The starting design is a nanobody (VHH) modelled against a bacterial DUF4314 domain-containing protein, which it meets with all of its CDR loops.

Target: MELEVGDSVIVKTGVVDPDFGFDIGGWQGRVKEVDDDDMVFIAWDSVTLQQMGLDLIIRCENENLDWQVMTLWQTEVEKTMSRDSKKDVISATSVLKLEIIDDPRFNAYQ

Starting binder: QVQLQESGGGLVQAGGSLRLSCAASEHSSSILRMGWFRQAPGKEREFVAAIQKFGGSTYYADSVKGRFTISRDNAKRTQYLQMSSLKPEDTAVYYCAAADPRFPLIVLGNFDYWGQGTQVTVSS

Predicted complex (target, then binder):
């Protein structure tokens, strides 16, 4: 499978995030980078961001991890059709960032 | 589990240069973040530099900006710290560090794997 920057992709069924153990099958986003080691760097689309859940997002914030992107093996994703716009991603991200700072689970001691 | 091995330390005169290397164990291509820390006698371990696998992002402590350059050779699973214009206050044990969370680190964060350290001594 040849992935290019800008391609829309979906995470294959059964893929689990090894950091936190969340099922991430069906998450969708856009390829930002591809490397020689068969990995791909994905920015999540607006629909995925809205479905991700504040639990995961707060855990990322508290551990200084970027919830907006993820690195996956190219074998963990497939090409798909886009379901949003880049403007939709910006809007979803802005709303989530405001929700984070108001969430009592957010640890400001970073 | 990732194993890290530093090399390239030694004695150098002030104003000189050294290049530190850190090799990660075979099949460590999932390593998404690598970095260097240092610890001088009687001081806390401090951050020196870090590099992400993607985005080309590099981060430096203010004390080394413009003098040190971190780089990464993904094919060799090796990172490098090029140290130039060395000063006696750069004397420390330098530790290679790595992390492999699929969510990338934003700035400074936790590193899960550590090397044994390599001594850098800068004489005046």
């Amino acid at each position: 499978m040849e992935l290019e920057v800008g391609d829309s992709v979906i995470v294959k069924t059964g893929v689990v995030d090894p950091d936190f153990g969340f099922d991430i099958g069906g998450w969708q986003g856009r390829v930002k980078e591809v490397d020689d080691d068969d990995m791909v760097f994905i920015a999540w689309d607006s629909v995925t961001l809205q479905q991700m859940g504040l639990d995961l997002i707060i855990r990322c914030e508290n551990e200084n991890l970027d919830w907006q992107v993820m690195t996956l093996w190219q074998t963990e994703v497939e090409k798909t059709m886009s379901r949003d716009s880049k403007k939709d991603v910006i809007s979803a991200t802005s709303v989530l960032k405001l929700e984070i700072i108001d969430d009592p689970r957010f640890n400001a001691y970073q | 589990q990732v194993q890290l091995q530093e090399s390239g330390g030694g004695l150098v005169q002030a104003g000189g240069s050294l290049r530190l290397s850190c090799a990660a164990s075979e099949h460590s291509s999932s390593i998404l973040r690598m970095g260097w820390f240092r610890q001088a006698p009687g001081k806390e371990r401090e951050f020196v530099a870090a590099i992400q696998k993607f985005g080309g992002s590099t981060y430096y402590a203010d004390s080394v900006k413009g003098r040190f350059t971190i780089s990464r050779d993904n094919a060799k699973r090796t990172q490098y710290l090029q140290m130039s214009s060395l000063k006696p206050e750069d004397t420390a044990v330098y530790y290679c560090a790595a992390a492999d969370p699929r969510f990338p680190l934003i700035v400074l964060g936790n590193f899960d794997y550590w090397g044994q350290g390599t001594q850098v001594t800068v004489s005046s």

Numbering is sequential along each chain, not by an antibody scheme. CDR1 rests against target D37, T71 and W73. CDR2 lies on the target's strands, where binder K53 forms salt bridges with target D35 and D37. CDR3 reaches between the target loops around D19 and N64. All structures and binding outcomes here are computed, not measured. Each round edits the parent, the best design so far.

Round 1 tries F103E in CDR3. F103 sits among target F20, L56, C60, L65, W67 and M70. The variant is a weaker predicted hit than the parent, with no reliable pose. A carboxylate probably suits neither this hydrophobic pocket nor the nearby target D17 and D19.

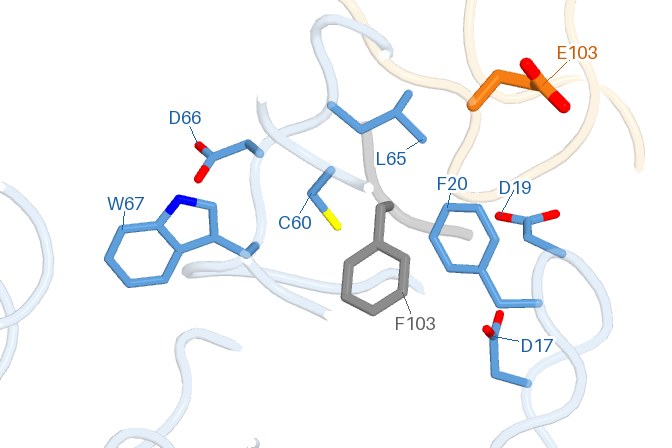
F103E overlaid on the parent's pose near target F20, L65 and W67, with the old side chain gray, the new one orange and target residues blue. Here and below, any dashes link polar atoms that lie close in one sampled model; a bond that most other predictions lack is treated as absent in the text.

Round 2 pairs K53R+F103R, changing the lysine at target D35 and D37 and the ring in the pocket. The variant is predicted to bind about as well, and the parent stays. R53 keeps the salt bridges. R103 loses target L56 and W67 but pairs with D17 and D19, so charge attraction at the rim may offset lost packing.

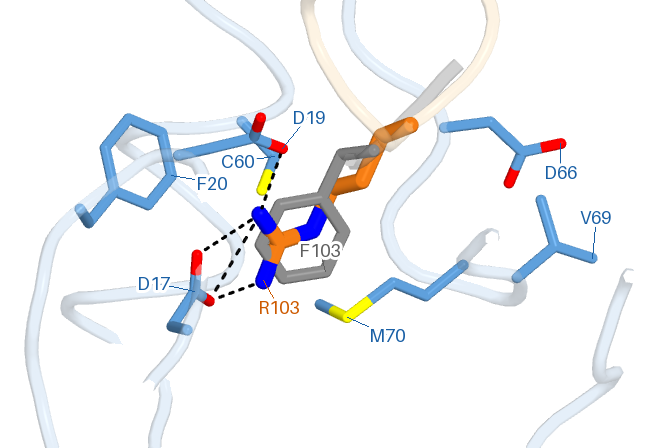
F103R with target D17, D19, F20 and M70.

Round 3 makes R33K+F54N. Binder R33, in CDR1, has no lasting target contact, while F54 covers target E33, D35, M39, V40, F41 and T71. The complex shows impaired predicted binding and no dependable pose. Losing the broad nonpolar face at 54 is a plausible cause, though the edits are not separated.

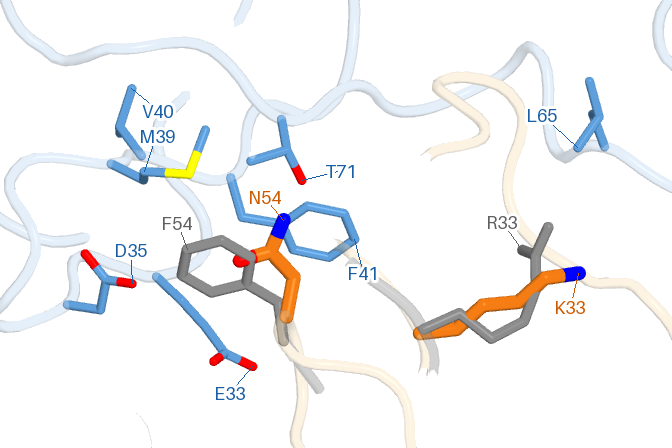
R33K+F54N overlaid on the parent's pose near target E33, F41 and T71.

Round 4 tests R102W. This CDR3 arginine packs against target P18 and M70, hydrogen-bonds with D19 and T71, and forms a salt bridge with E76. The edit is expected to reduce affinity, and the model cannot place the binder with confidence. Tryptophan cannot supply the salt bridge, and its rigid ring may fit poorly.

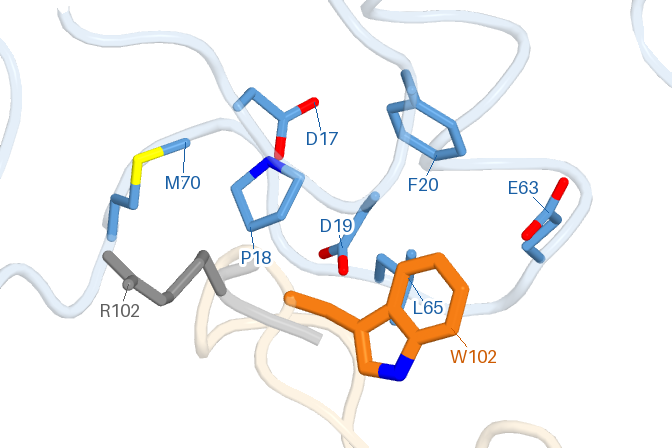
R102W overlaid on the parent's pose near target P18, D19 and M70.

Round 5 combines R102K+P104R, replacing that arginine and a proline that lies against target F41, D66 and V69. The model suggests looser binding, with an uncertain pose. Lysine keeps the charge but lacks arginine's hydrogen-bonding geometry, and removing proline may relax the loop. Either could be responsible.

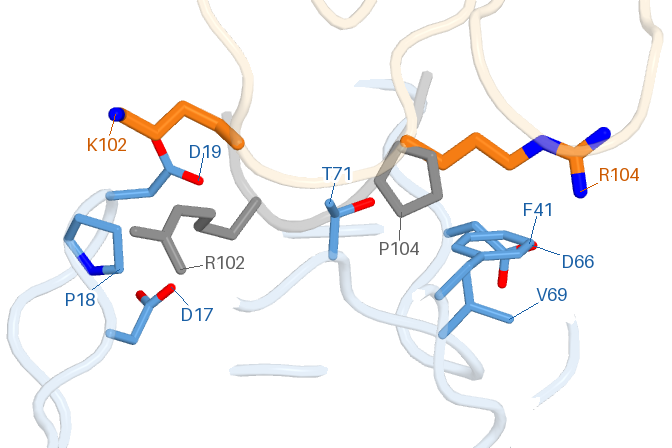
R102K+P104R with target D19, F41, D66 and T71.

Round 6 introduces F54R+I106V. F54 lies on the strands, and I106 runs along target N64, L65 and D66, bonding to N64 backbone to backbone. Predicted affinity is compromised, and no trustworthy pose emerges. A charge over target F41 may be costly, but valine's share is unknown.

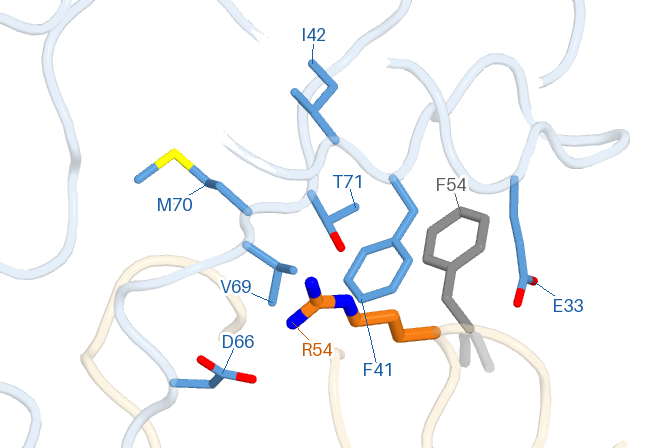
F54R overlaid on the parent's pose near target E33, F41 and T71.

Round 7 tries S29L+I106L, at binder positions touching target D37 and the N64 loop, respectively. This is a weaker predicted hit, without a settled pose. Leucine may be an awkward neighbour for target D37, or its different branching may disturb the backbone at 106.

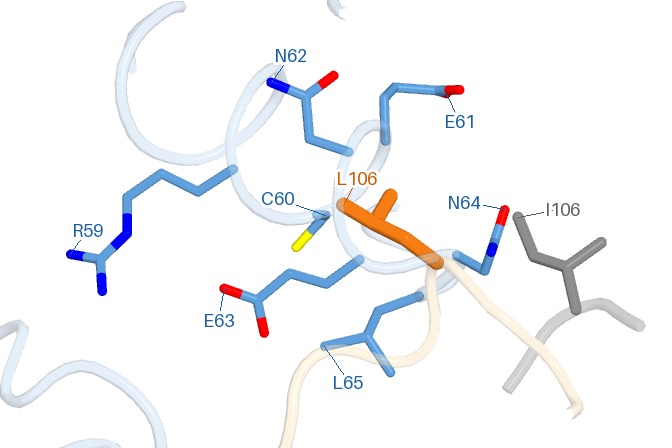
I106L overlaid on the parent's pose near target E63, N64 and L65.

Round 8 makes R102D+F103I, changing the partner of target E76 and the pocket ring. The variant is predicted to bind worse, and its placement is unresolved. Aspartate likely repels the acidic surroundings, and isoleucine may underfill the pocket.

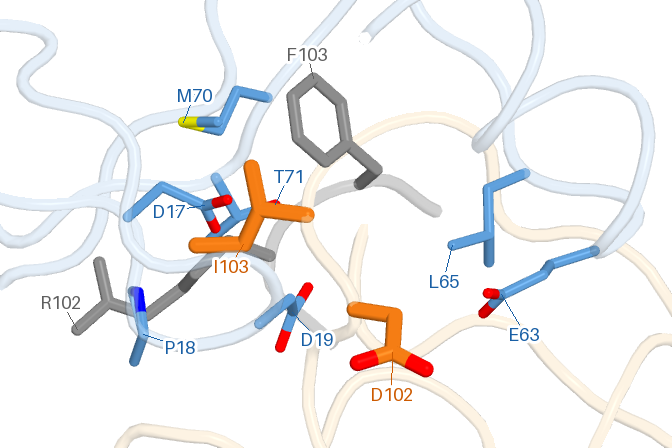
R102D+F103I overlaid on the parent's pose near target D17, D19 and M70.

Round 9 joins F103W+I106T, in the pocket and along the target's N64 loop. The complex shows improved predicted binding and becomes the parent. W103 keeps the old pocket contacts, reaches target W27 and hydrogen-bonds with D17 and D19. T106 keeps the backbone pairing with target N64 and adds a side-chain bond to that backbone. Both plausibly add polar bonds without sacrificing packing, so neither gets sole credit.

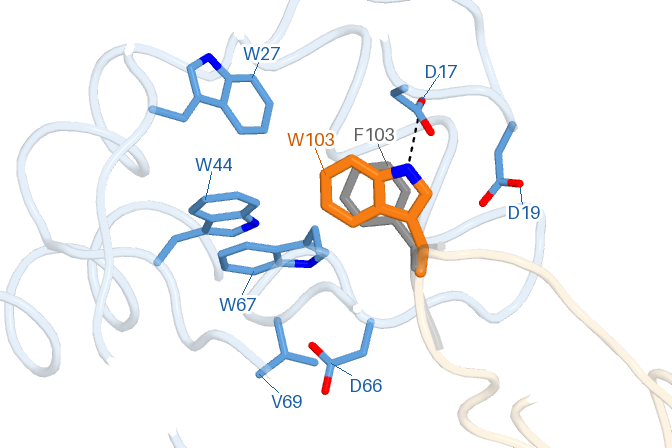
F103W with target D17, D19, W27 and W67.

Round 10 tests F54L, replacing the ring over target E33, D35, M39, F41 and T71. The edit is expected to lower affinity and yields no convincing pose. Leucine is also hydrophobic, so reach or shape probably matters here.

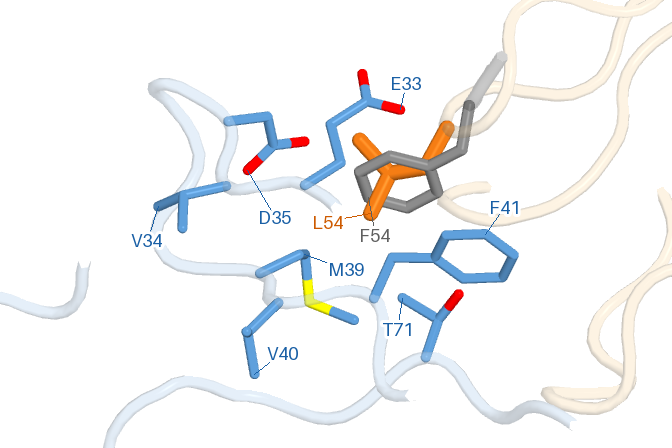
F54L with target E33, M39, F41 and T71.

Round 11 combines P101N+V107S in CDR3. P101 only grazes target D19, and V107 rests on target N64. The model suggests tighter binding, and both edits carry forward. N101 packs against target D19, S107 hydrogen-bonds to N64, and binder R102 gains contact with target M39. Polar side chains may suit these polar edges, though their contributions are not separated.

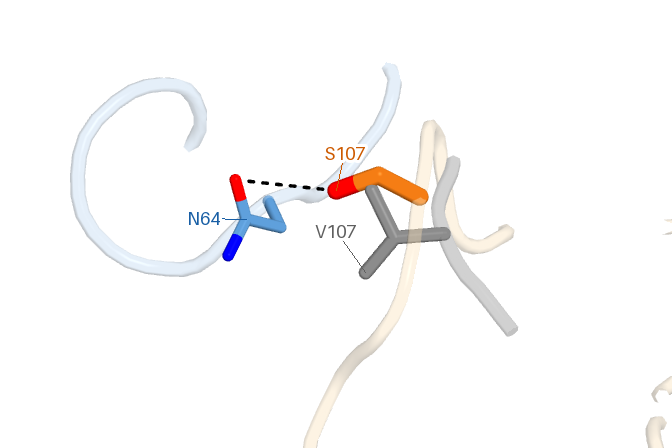
V107S with target N64.

Round 12 introduces L105W+T106W. L105 brushes target N64 and L65, while T106 bonds to the N64 backbone. Predicted affinity is conserved, and the parent stays. W105 makes little contact, and W106 keeps the backbone pairing while moving its side-chain bond to the backbone of target L65. Binder residues 102 to 104 lose some contacts, so the bulk seems tolerated without net gain.

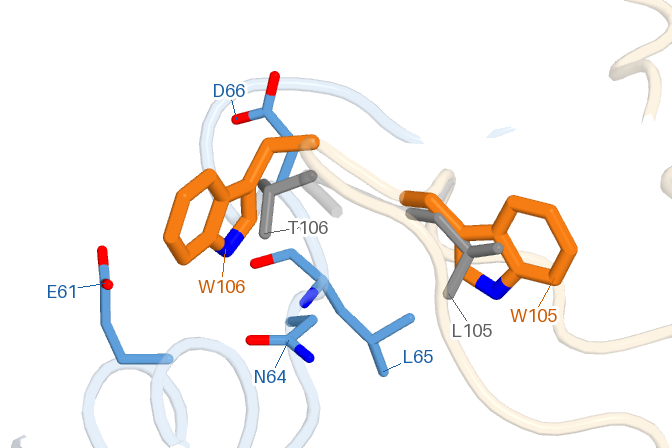
L105W+T106W with target N64, L65 and D66.

Round 13 tries F54M, again at the ring lying on the target's strands. The variant is a stronger predicted hit and becomes the parent. M54 keeps target E33, D35, F41 and T71 and adds V34 and V40, while binder L32 picks up the contact with target M39. A long, flexible, unbranched chain probably follows this surface better than a ring or a fork.

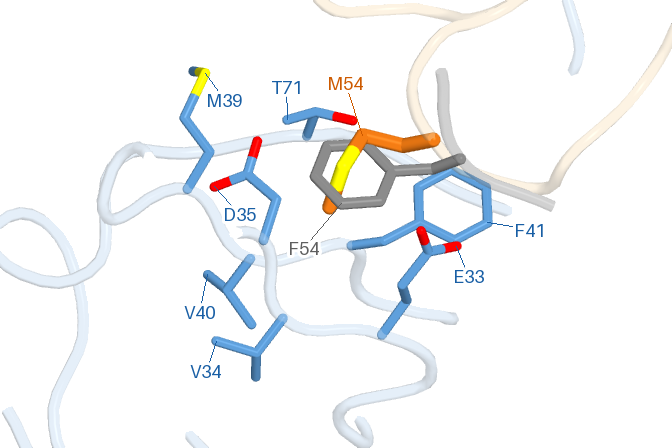
F54M with target E33, V34, V40 and F41.

Round 14 pairs M54L+L105T, changing that methionine and the leucine at the edge of target N64 and L65. The variant is predicted to bind worse. L54 touches target M39 but loses V34 and V40. T105 bonds to the backbone of target N64, yet binder S107 and L108 lose their bonds to that residue. Losses at either site could explain the result.

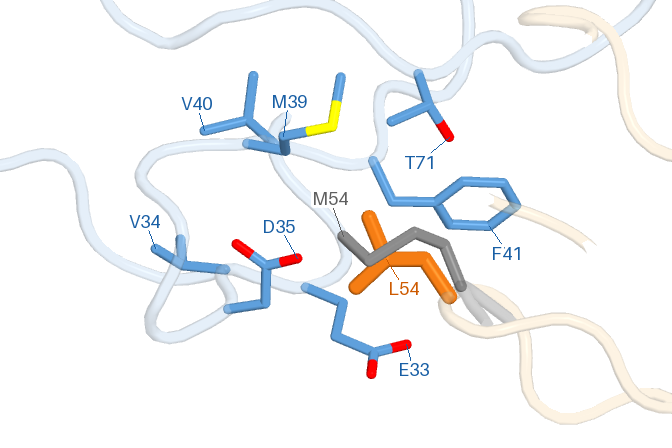
M54L with target V34, M39, V40 and F41.

Round 15 makes P104H, at the proline against target F41, D66 and V69. The complex shows severely impaired predicted binding. H104 keeps the backbone bond to target D66 and gains a hydrogen bond to T71, but binder R102 loses its side-chain hold on T71, and W103 its backbone bond to target D19. Histidine appears to compete with R102, and the loop may also miss proline's rigidity.

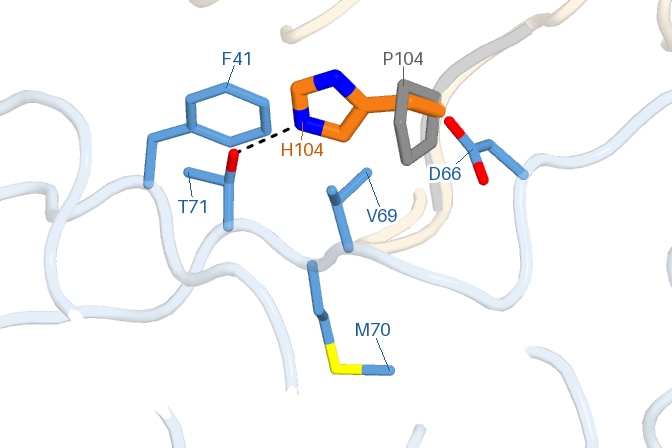
P104H with target F41, D66, V69 and T71.

Round 16 tests M54L alone, replacing the chain that spans target E33 to T71 across the strands. The edit is expected to reduce affinity sharply. L54 again misses target V34 and V40, and CDR3 loses contacts with target D19, T71 and N64. Poor fit at 54 may shift the whole binder. The contacts do not explain why the drop exceeds that of round 14.

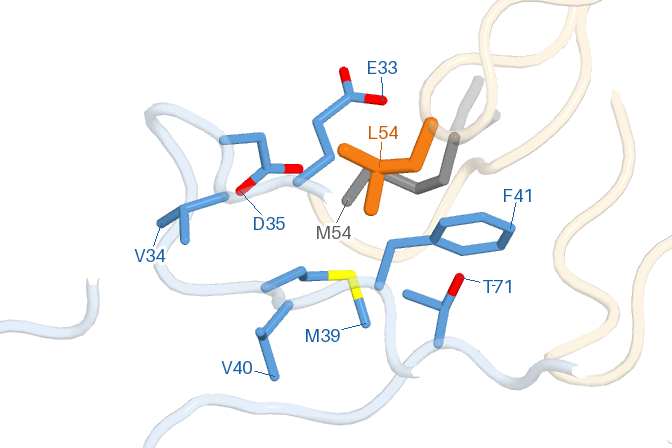
M54L with target V34, V40, F41 and T71.

Round 17 tries I31T, at a CDR1 residue with no persistent target contact. The model suggests looser binding. T31 likewise stays off the target, and binder S29 loses target D37. Isoleucine may support the loop's shape, but the contacts say little about the cause.

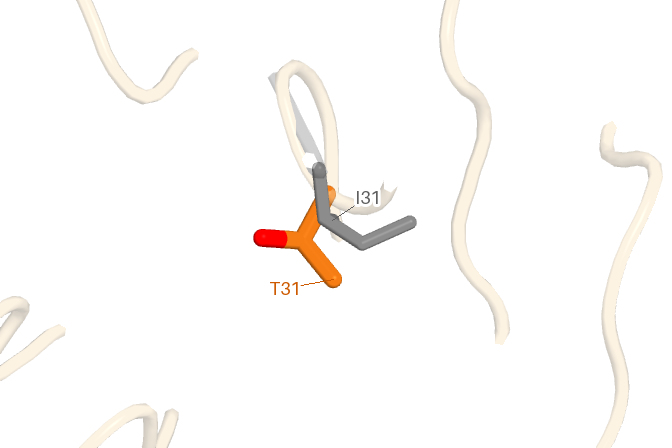
I31T, with no target residue close enough to draw.

Round 18 introduces L105T alone, where leucine skims target N64 and L65. Predicted affinity is compromised. T105 makes similarly faint contact, while binder N101, R102 and S107 lose contacts with target D19, T71 and N64, respectively. A large side chain here may help hold CDR3 in shape.

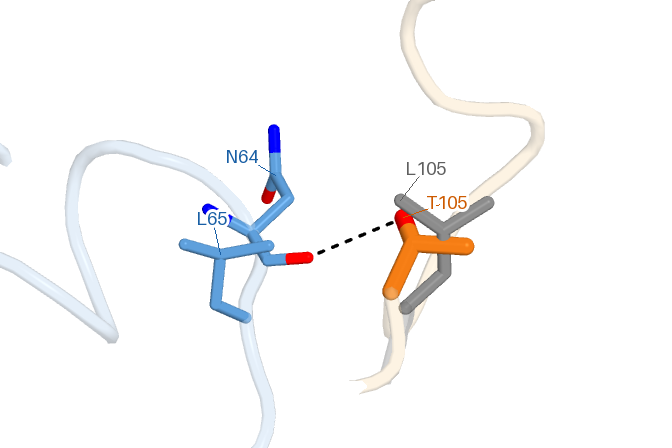
L105T with target N64 and L65.

The best design comes from round 13 and carries F54M+P101N+F103W+I106T+V107S. It is predicted to bind far better than the start, with moderate confidence in the modelled interface.

Final binder: QVQLQESGGGLVQAGGSLRLSCAASEHSSSILRMGWFRQAPGKEREFVAAIQKMGGSTYYADSVKGRFTISRDNAKRTQYLQMSSLKPEDTAVYYCAAADNRWPLTSLGNFDYWGQGTQVTVSS

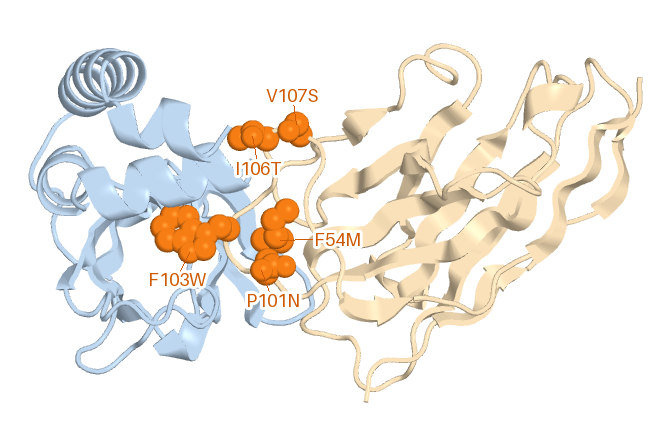
The whole final complex, with the target pale blue, the binder pale orange and side chains that differ from the start as orange spheres.

Against this target, the predictions favor an interface carried by binder positions 54 and 102 to 104. Position 54 prefers methionine across the strands, with phenylalanine second. Position 102 does best as arginine, linking target D19, T71 and E76. Position 103 suits a large aromatic that fills the hydrophobic pocket, with tryptophan also bonding to its acidic rim, and 104 favors proline. Around this core, a basic residue at 53 meets target D35 and D37. N101, T106 and S107 offer neutral polar groups to the target's D19 and N64 loops, though each arrived with another edit.

The predictions disfavor acidic residues at 102 and 103, tryptophan at 102, leucine at 54 and histidine at 104. Polar or charged replacements at 54 also fare poorly, but appear only in pairs. Binder I31 and L105 are best not swapped for threonine, since even residues with little target contact can matter to predicted binding.